Editing an antibody against a ferric uptake regulator family protein

The target was a ferric uptake regulator family protein from Peptostreptococcaceae: MKNCDNIQELSDFLMKHNIKPSFQRIKILQRLGSKKDHPTVNQIYTDLVEQIPSLSKTTVYNTLNLFIKEGVARSINADTSESRYDLITSSHGHFLCNKCGNIYDFDITDNINFDFLSKQGNEITSLDITIRGICKNCTDKK

The starting antibody Fv, numbered sequentially along each chain, was: VH: QVQLVQSGAEVKKPGASVKVSCKASGYTFTGYNMHWVRQAPGQGLEWMGYIDPKDGATKYNEKFKGKATMTSDTSASTAYMELSSLRSDDTAVYYCARFDDGSDDKDVYWGQGTTVTVSS VL: DIVMTQSPSTLSASVGDRVTITCKASQSLDYFAAWYQQKPGKAPKLLISDFGYLASGVPSRFSGSGSGTEFTLTISSLQPDDFATYFCQQLTYSPITFGQGTKLEIK

The two are predicted to dock like this:
Amino acid sequence: MKNCDNIQELSDFLMKHNIKPSFQRIKILQRLGSKKDHPTVNQIYTDLVEQIPSLSKTTVYNTLNLFIKEGVARSINADTSESRYDLITSSHGHFLCNKCGNIYDFDITDNINFDFLSKQGNEITSLDITIRGICKNCTDKK
Amino acid sequence: QVQLVQSGAEVKKPGASVKVSCKASGYTFTGYNMHWVRQAPGQGLEWMGYIDPKDGATKYNEKFKGKATMTSDTSASTAYMELSSLRSDDTAVYYCARFDDGSDDKDVYWGQGTTVTVSS
Amino acid sequence: DIVMTQSPSTLSASVGDRVTITCKASQSLDYFAAWYQQKPGKAPKLLISDFGYLASGVPSRFSGSGSGTEFTLTISSLQPDDFATYFCQQLTYSPITFGQGTKLEIK
């Protein structure tokens, strides 16, 4: 787990992923890692704009696209018009509640594997698992 | 090649207004904020604010609220900065600049500057 | 507003000298200050990014260092082309602010 309060660690992480550090890139990375809330571009922008005067929604979009390109982040496309974003920190999936729209993380356990694809001669480059249903909170509300 | 080309020098009387243009080329205009910076004669640089051309959102340095109005025309890839109620202490070189790309390893780019002279 | 105070205001030096320009911020910036060079009649040119990296095409004799409230631009071996005014810049807090400038004169 990265230390989201340590600017040098965030900088080193970006450099490890072929991303030249900048203040804005570090703050966006820090915002993604500090909460597990799957934010939209607008939510990231709103949280940061008062402290980063050069920030625009376009800058947030461009930075997230760079993070996706370099394997730092991924987009989570729910049934809404707005993409949500998450750090790629470990193998995990997303449970999307069809009722409330909440997104919940779950760990991909050792009991679930896709080695059969590798044994067929394929190269697996990423794993993105999304499960849709009705969450416990919405089921309890009947 | 990224280029920012500004409109020519202006000489104005106090009380007038002026609109400076900044035409961008060599990149996707709506992908980056356009900043405005002024430099009075013999003085340092002052950040005036920016416009996001994608949606027209602006952020102004409090010092220039009410003095400066920033707009853009995406079809012309051009940003504008209008100064109203000109005074002699508005005499300066005004630059447009692209500071932050957020998404790739591009440098900072500046226009050549537009000299605005306000004299009675 | 964060005030960026440069010293010295004017610096005279000879080709080959090592020169140092200091910029102090009125409050902590950690280490996010950038440096610009400006020649007469020209727009500023980025030398050192807000994280200390050389901008594209900038010679390696330029370096930036510092953190918190104090930042330094160093030119390790002054060349004739380095005659210019130098500015620091902070981007950490609104509004963006610049130092007042240091004029470097070549003897």
């Amino acid at each position: 787990m990265k230390n989201c309060d340590n600017i040098q660690e965030l900088s080193d992480f970006l450099m490890k992923h072929n991303i030249k550090p900048s203040f804005q890139r570090i703050k966006i990375l820090q915002r993604l890692g500090s909460k597990k809330d799957h934010p939209t571009v607008n939510q990231i922008y709103t949280d940061l704009v008062e402290q980063i005067p050069s920030l625009s929604k376009t800058t947030v979009y461009n930075t997230l696209n760079l993070f996706i390109k370099e394997g730092v982040a991924r987009s989570i496309n729910a049934d809404t018009s707005e993409s949500r974003y998450d750090l790629i920190t470990s193998s995990h999936g997303h449970f999307l509640c069809n009722k409330c729209g909440n997104i919940y993380d779950f760990d991909i356990t050792d009991n679930i594997n896709f080695d059969f694809l590798s044994k067929q001669g394929n190269e697996i480059t990423s794993l993105d698992i999304t499960i849709r249903g009705i969450c416990k909170n919405c089921t309890d509300k009947k | 090649q990224v280029q920012l080309v500004q409109s020519g020098a202006e000489v104005k009387k106090p009380g007038a207004s002026v609109k400076v243009s900044c035409k961008a080329s060599g990149y996707t205009f709506t992908g980056y904020n356009m900043h405005w910076v002024r430099q009075a004669p013999g003085q340092g640089l002052e950040w005036m604010g920016y416009i996001d051309p994608k949606d027209g959102a602006t952020k102004y340095n409090e010092k220039f609220k009410g003095k400066a109005t920033m707009t853009s025309d995406t079809s012309a890839s051009t940003a504008y900065m209008e100064l109203s109620s000109l005074r002699s202490d508005d005499t300066a070189v005004y630059y447009c600049a692209r500071f932050d790309d957020g998404s790739d390893d591009k440098d900072v780019y500046w226009g050549q500057g537009t000299t605005v002279t306000v004299s009675s | 507003d964060i005030v960026m105070t440069q010293s010295p205001s004017t610096l005279s030096a000879s080709v080959g000298d090592r020169v140092t320009i200091t910029c102090k911020a009125s409050q902590s910036l950690d280490y996010f200050a950038a440096w610009y060079q400006q020649k007469p009649g020209k727009a500023p040119k980025l030398l050192i990014s807000d994280f200390g990296y050389l901008a594209s095409g900038v010679p390696s004799r330029f370096s930036g260092s510092g953190s918190g409230t104090e930042f330094t631009l160093t030119i390790s071996s002054l060349q004739p082309d380095d005659f210019a005014t130098y500015f620091c810049q902070q981007l950490t807090y609104s509004p963006i602010t610049f130092g007042q400038g240091t004029k470097l004169e070549i003897k």

All structures and changes in binding were computed, not measured.

The first trial, light-chain Y93S, was expected to enhance affinity greatly. In CDR-L3, both tyrosine and serine only grazed the target's Gln51 and Pro53, so local contacts did not explain the gain. Losing the ring may have let the antibody settle differently, since heavy-chain Gly31 and Tyr32 now engaged target Thr58, and heavy-chain Asp104 formed a salt bridge with target Arg25. This design became the reference.

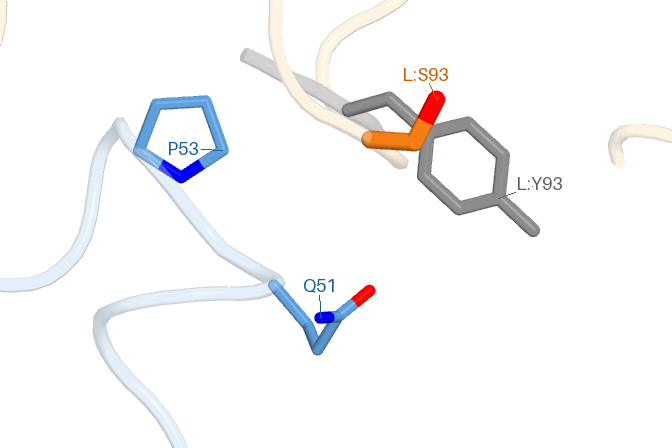
Light-chain Y93S, with the old side chain gray, the new one orange, and target Gln51 and Pro53 blue. Throughout, dashed lines are the polar contacts of just the one model drawn; the description keeps to bonds found in a majority of the models.

Next came heavy-chain Y50F and S103P, which left predicted affinity about level. Either ring at position 50 rested on target Pro53, suggesting that the hydroxyl was dispensable. The new proline met target Asn62, but the salt bridge to target Arg25 disappeared. Neither edit was kept.

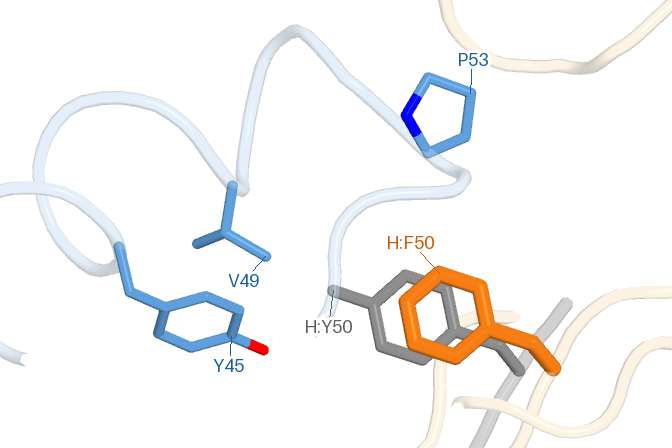
Heavy-chain Y50F with target Tyr45, Val49 and Pro53.

Light-chain D50I with L91V was expected to make little difference. Isoleucine traded a hydrogen bond to the target's Phe23 backbone for contact with its Ser22, while the shorter valine gave up target Ser54. The antibody shifted, replacing some hydrogen bonds in CDR-H1 with others, and the reference stayed.

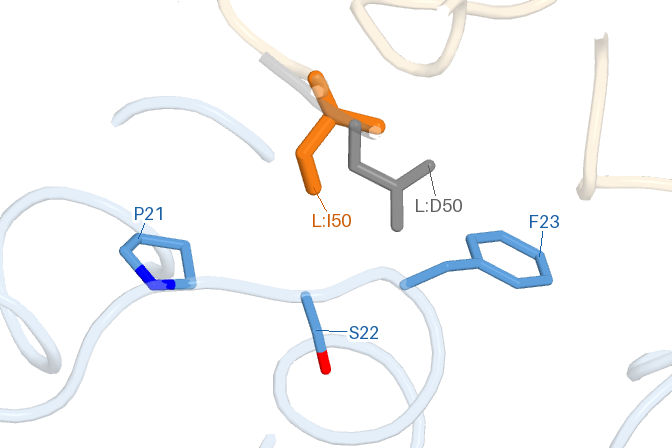
Light-chain D50I with target Pro21, Ser22 and Phe23.

The fourth trial combined heavy-chain K54E with light-chain L91I and was expected to help. The lysine in CDR-H2 had lacked a steady partner, whereas glutamate, with the opposite charge, formed a salt bridge to target Lys57. Light-chain position 91 moved its contact from target Ser54 to the hydrophobic Phe23. Either edit could have contributed, and both entered the reference.

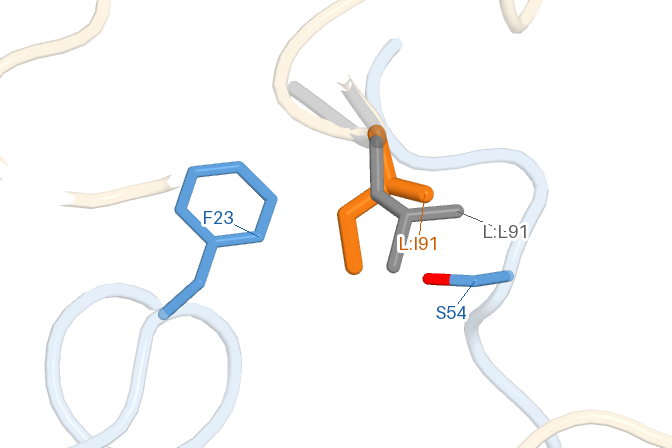
Light-chain L91I with target Phe23 and Ser54.

Heavy-chain Y50K and G102R together were expected to reduce affinity sharply. Tyrosine had covered the target's nonpolar Val49 and Pro53, while lysine offered only a hydrogen bond to that proline's backbone. Arginine scarcely reached target Asn62, and it put positive charge at a position that had lain near target Arg25. Lost packing and repulsion were both plausible causes, and the pair was dropped.

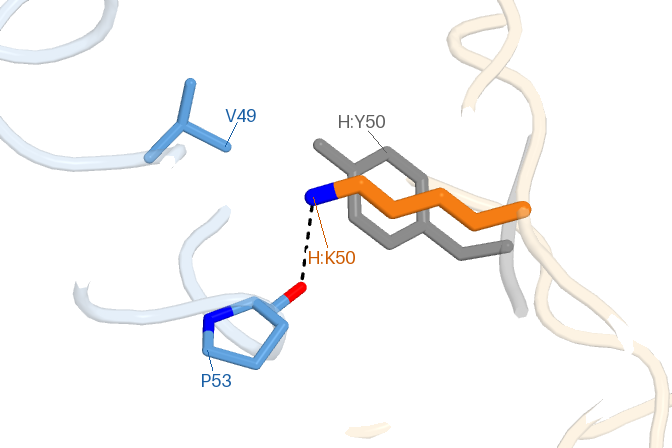
Heavy-chain Y50K with target Val49 and Pro53.

Pairing heavy-chain D52K with light-chain D50S was expected to hurt. The heavy-chain aspartate had sat near target Lys57, which would probably repel a lysine. The light-chain serine failed to keep the hydrogen bond to the target's Phe23 backbone. The reference stood.

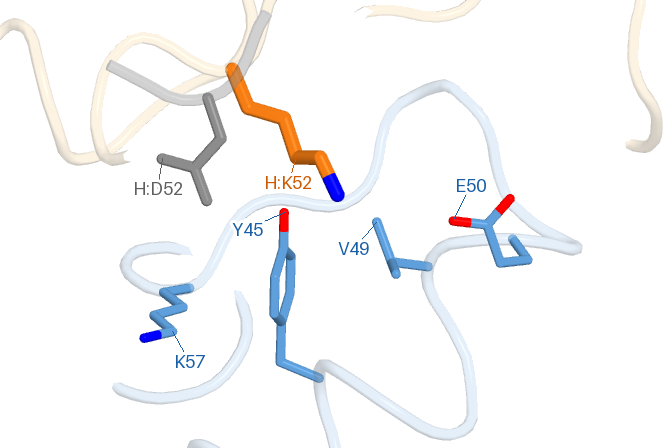
Heavy-chain D52K with target Tyr45, Val49, Glu50 and Lys57.

For light-chain F32L with S94F, expected affinity hardly moved. Leucine lost the ring's contacts with target Ile7, Phe23 and Ile26, while the new phenylalanine in CDR-L3 lay against target Glu50 as well as Pro53. Light-chain Asp30 also gained a salt bridge to target Lys27. Gains may have offset losses, and neither edit went forward.

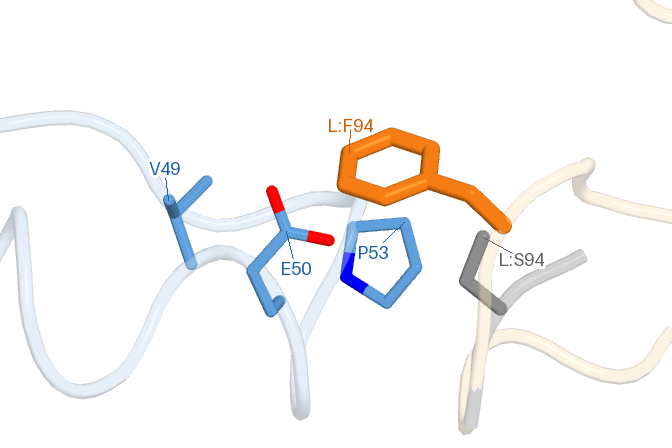
Light-chain S94F with target Val49, Glu50 and Pro53.

The eighth trial, heavy-chain S103K and D104I, was expected to hurt badly. The aspartate in CDR-H3 had paired with target Arg25 and used its backbone to hydrogen-bond with target Lys20. Isoleucine did neither, although the new lysine's backbone bonded to that arginine. Removing an acid and adding a base probably suited this positive patch poorly, and both edits were discarded.

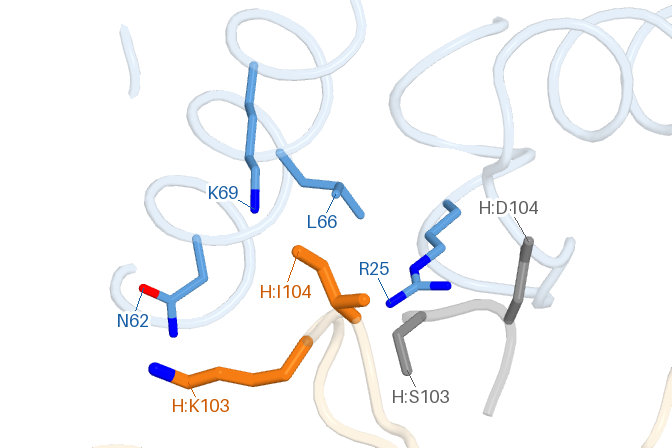
Heavy-chain S103K and D104I, with the old binder overlaid on the new pose, and target Arg25, Asn62, Leu66 and Lys69.

Light-chain S93Y restored the starting tyrosine and was expected to reduce affinity. The ring only brushed target Gln51, while hydrogen bonds to target Gln8 and Glu50 and a contact with target Ile7 vanished elsewhere. As in the first trial, bulk here seemed to affect how the rest of the antibody sat. Serine stayed.

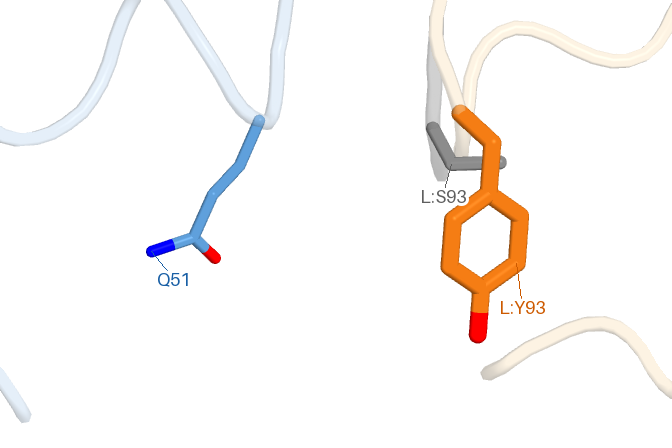
Light-chain S93Y with target Gln51.

Light-chain D30Y and F51L were expected neither to help nor to hurt overall. Tyrosine kept the contact with target Ile7 and added Phe23, while leucine held target Pro21 but let go of Ile26. This looked like an even exchange of hydrophobic contact, and the reference was unchanged.

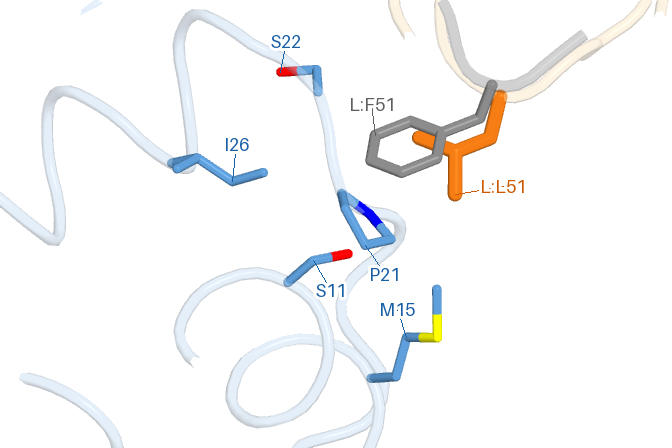
Light-chain F51L with target Ser11, Met15, Pro21, Ser22 and Ile26.

Then came heavy-chain F99Y with light-chain I91L, a pair expected to enhance affinity. Tyrosine settled against target Ser54, which phenylalanine had only skimmed, and the backbone of heavy-chain Asp101 gained a hydrogen bond to target Asn62. The restored leucine loosened its position's hold on target Phe23. A closer fit of CDR-H3 may have mattered, though neither edit was tested alone. Both joined the reference.

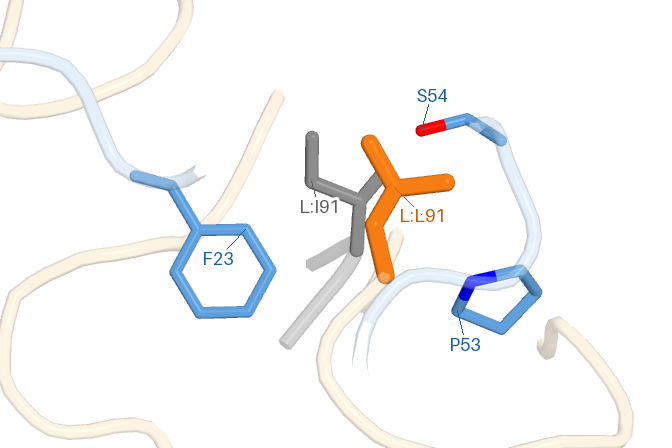
Light-chain I91L with target Phe23, Pro53 and Ser54.

Heavy-chain D55Q with light-chain T92Y brought no clear change in predicted affinity. Glutamine exchanged a salt bridge with target Lys57 for a hydrogen bond to target Asn42, and tyrosine leaned on target Phe23 as threonine had. The pair was set aside.

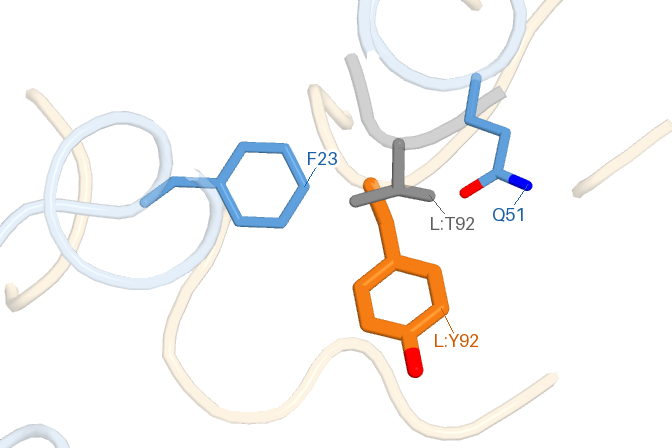
Light-chain T92Y with target Phe23 and Gln51.

With heavy-chain D55N and light-chain Y53R, affinity was again expected to hold steady. Asparagine lost the bridge to target Lys57, perhaps tolerably because neighbouring acids remained. Arginine preserved tyrosine's contact with target Lys20 and its hydrogen bond to the target's Pro21 backbone. Neither edit was adopted.

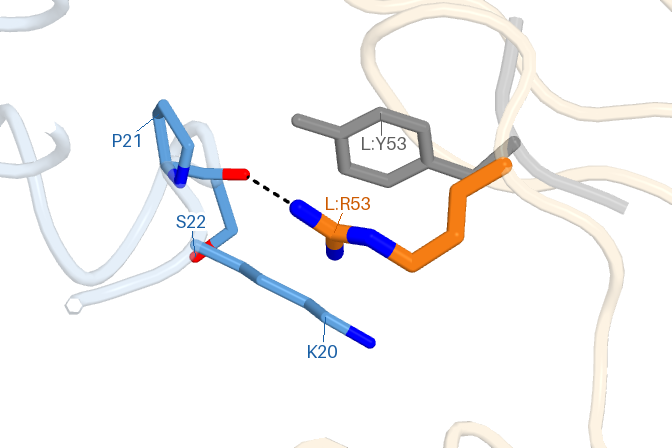
Light-chain Y53R with target Lys20, Pro21 and Ser22.

The fourteenth trial, heavy-chain N33R and D101P, was expected to reduce affinity greatly. Arginine kept asparagine's hydrogen bonds to target Tyr45 and Leu55 and added others to the nearby target backbone. Proline touched target Gln24 but lost the backbone bond to target Asn62, and heavy-chain Gly31 lost its bond to the target's Thr58 backbone. Arginine's bulk or proline's rigidity may have displaced the loops, and the reference remained.

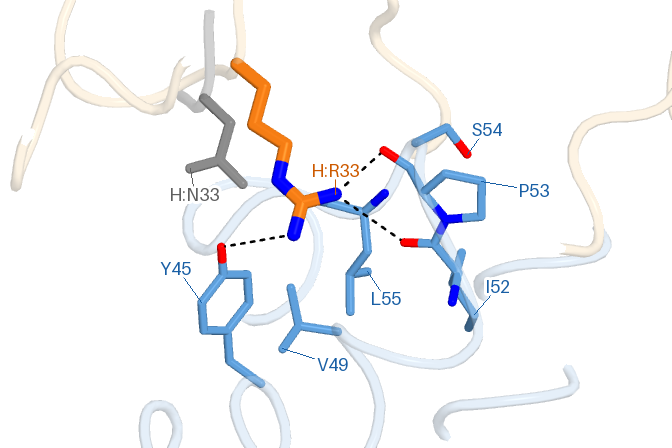
Heavy-chain N33R with target Tyr45, Val49 and Ile52 through Leu55.

Heavy-chain Y50V with D101N was expected to hurt. Valine contacted target Ser54 instead of Val49, and asparagine made only glancing contacts in place of the backbone bond to target Asn62. Hydrogen bonds to target Thr58 also went, suggesting a poorer seat for the heavy chain. Both edits were left behind.

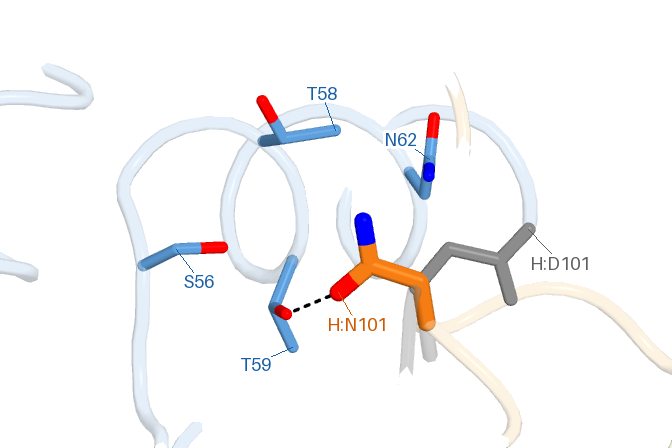
Heavy-chain D101N with target Ser56, Thr58, Thr59 and Asn62.

A large reduction in affinity was expected from light-chain D50Y with T92A. Tyrosine lay against target Ser22 and Phe23 without aspartate's hydrogen bond, and alanine gave up most of threonine's contact with that phenylalanine. The earlier D50I pair had lost the same bond at no overall cost, so ring bulk or lost packing seemed likelier explanations. The reference held.

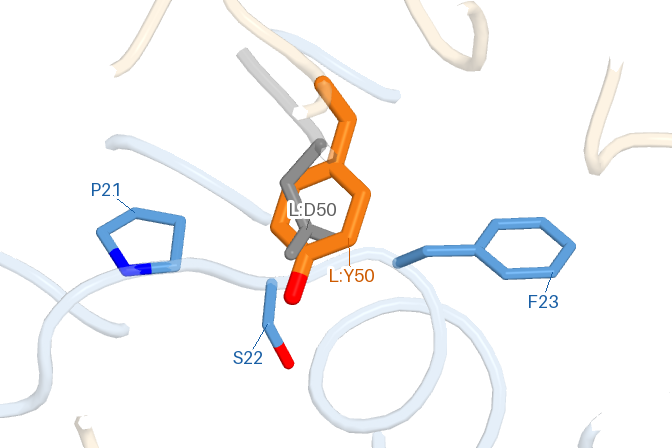
Light-chain D50Y with target Pro21, Ser22 and Phe23.

Heavy-chain Y99N and S103E were expected to hurt severely. Asparagine still touched target Ser54 and even added a hydrogen bond to its backbone, while glutamate, like serine, hardly reached target Arg25. The contacts did not account for the loss, and neither edit was retained.

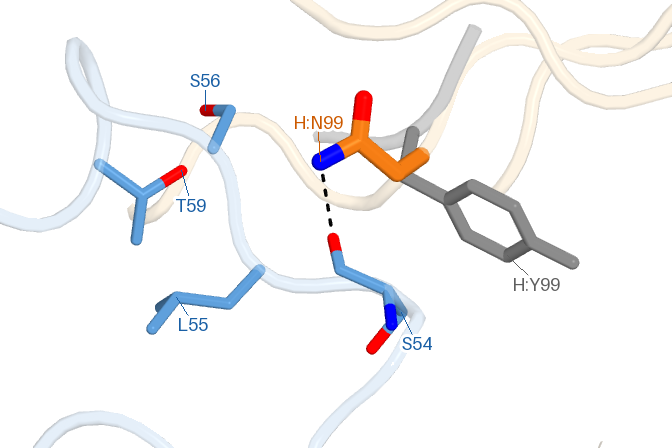
Heavy-chain Y99N with target Ser54, Leu55, Ser56 and Thr59.

The best design was therefore the reference from the eleventh trial: VH: QVQLVQSGAEVKKPGASVKVSCKASGYTFTGYNMHWVRQAPGQGLEWMGYIDPEDGATKYNEKFKGKATMTSDTSASTAYMELSSLRSDDTAVYYCARYDDGSDDKDVYWGQGTTVTVSS VL: DIVMTQSPSTLSASVGDRVTITCKASQSLDYFAAWYQQKPGKAPKLLISDFGYLASGVPSRFSGSGSGTEFTLTISSLQPDDFATYFCQQLTSSPITFGQGTKLEIK

It carried light-chain Y93S and heavy-chain K54E and F99Y, with light-chain position 91 back at leucine. Its interface was confidently modelled, and its predicted affinity was far above the start's.

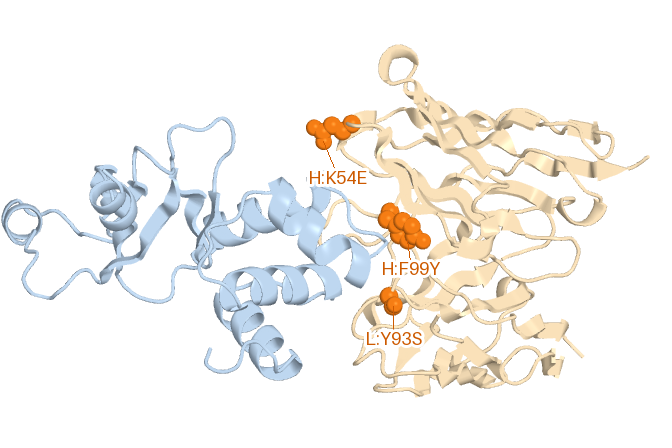
The final complex, with the target pale blue, the binder pale orange, and side chains that differ from the start as orange spheres.

Taken together, the predictions favored a small serine over tyrosine at light-chain position 93, the only preference tested in isolation. They also favored acids facing the target's basic residues: heavy-chain Asp104 at target Arg25, and heavy-chain Asp52 and Glu54 at target Lys57, where heavy-chain Asp55 appeared replaceable. Aromatic rings were preferred at heavy-chain positions 50 and 99, along the target's stretch from Val49 to Ser54. Light-chain rings covered the hydrophobic target residues Ile7, Pro21, Phe23 and Ile26 with some room for exchange, supported by light-chain Asp50 and Thr92.

The changes to avoid, judging from paired edits, were positive charge at heavy-chain positions 50, 52, 102 and 103, arginine at heavy-chain 33, proline at heavy-chain 101, a bulky ring at light-chain 50, and loss of heavy-chain Asp104 or of the rings at heavy-chain 50 and 99. Extra hydrogen bonds alone did not ensure higher predicted affinity, which appeared to depend more on matched charges and side chains that fit their space.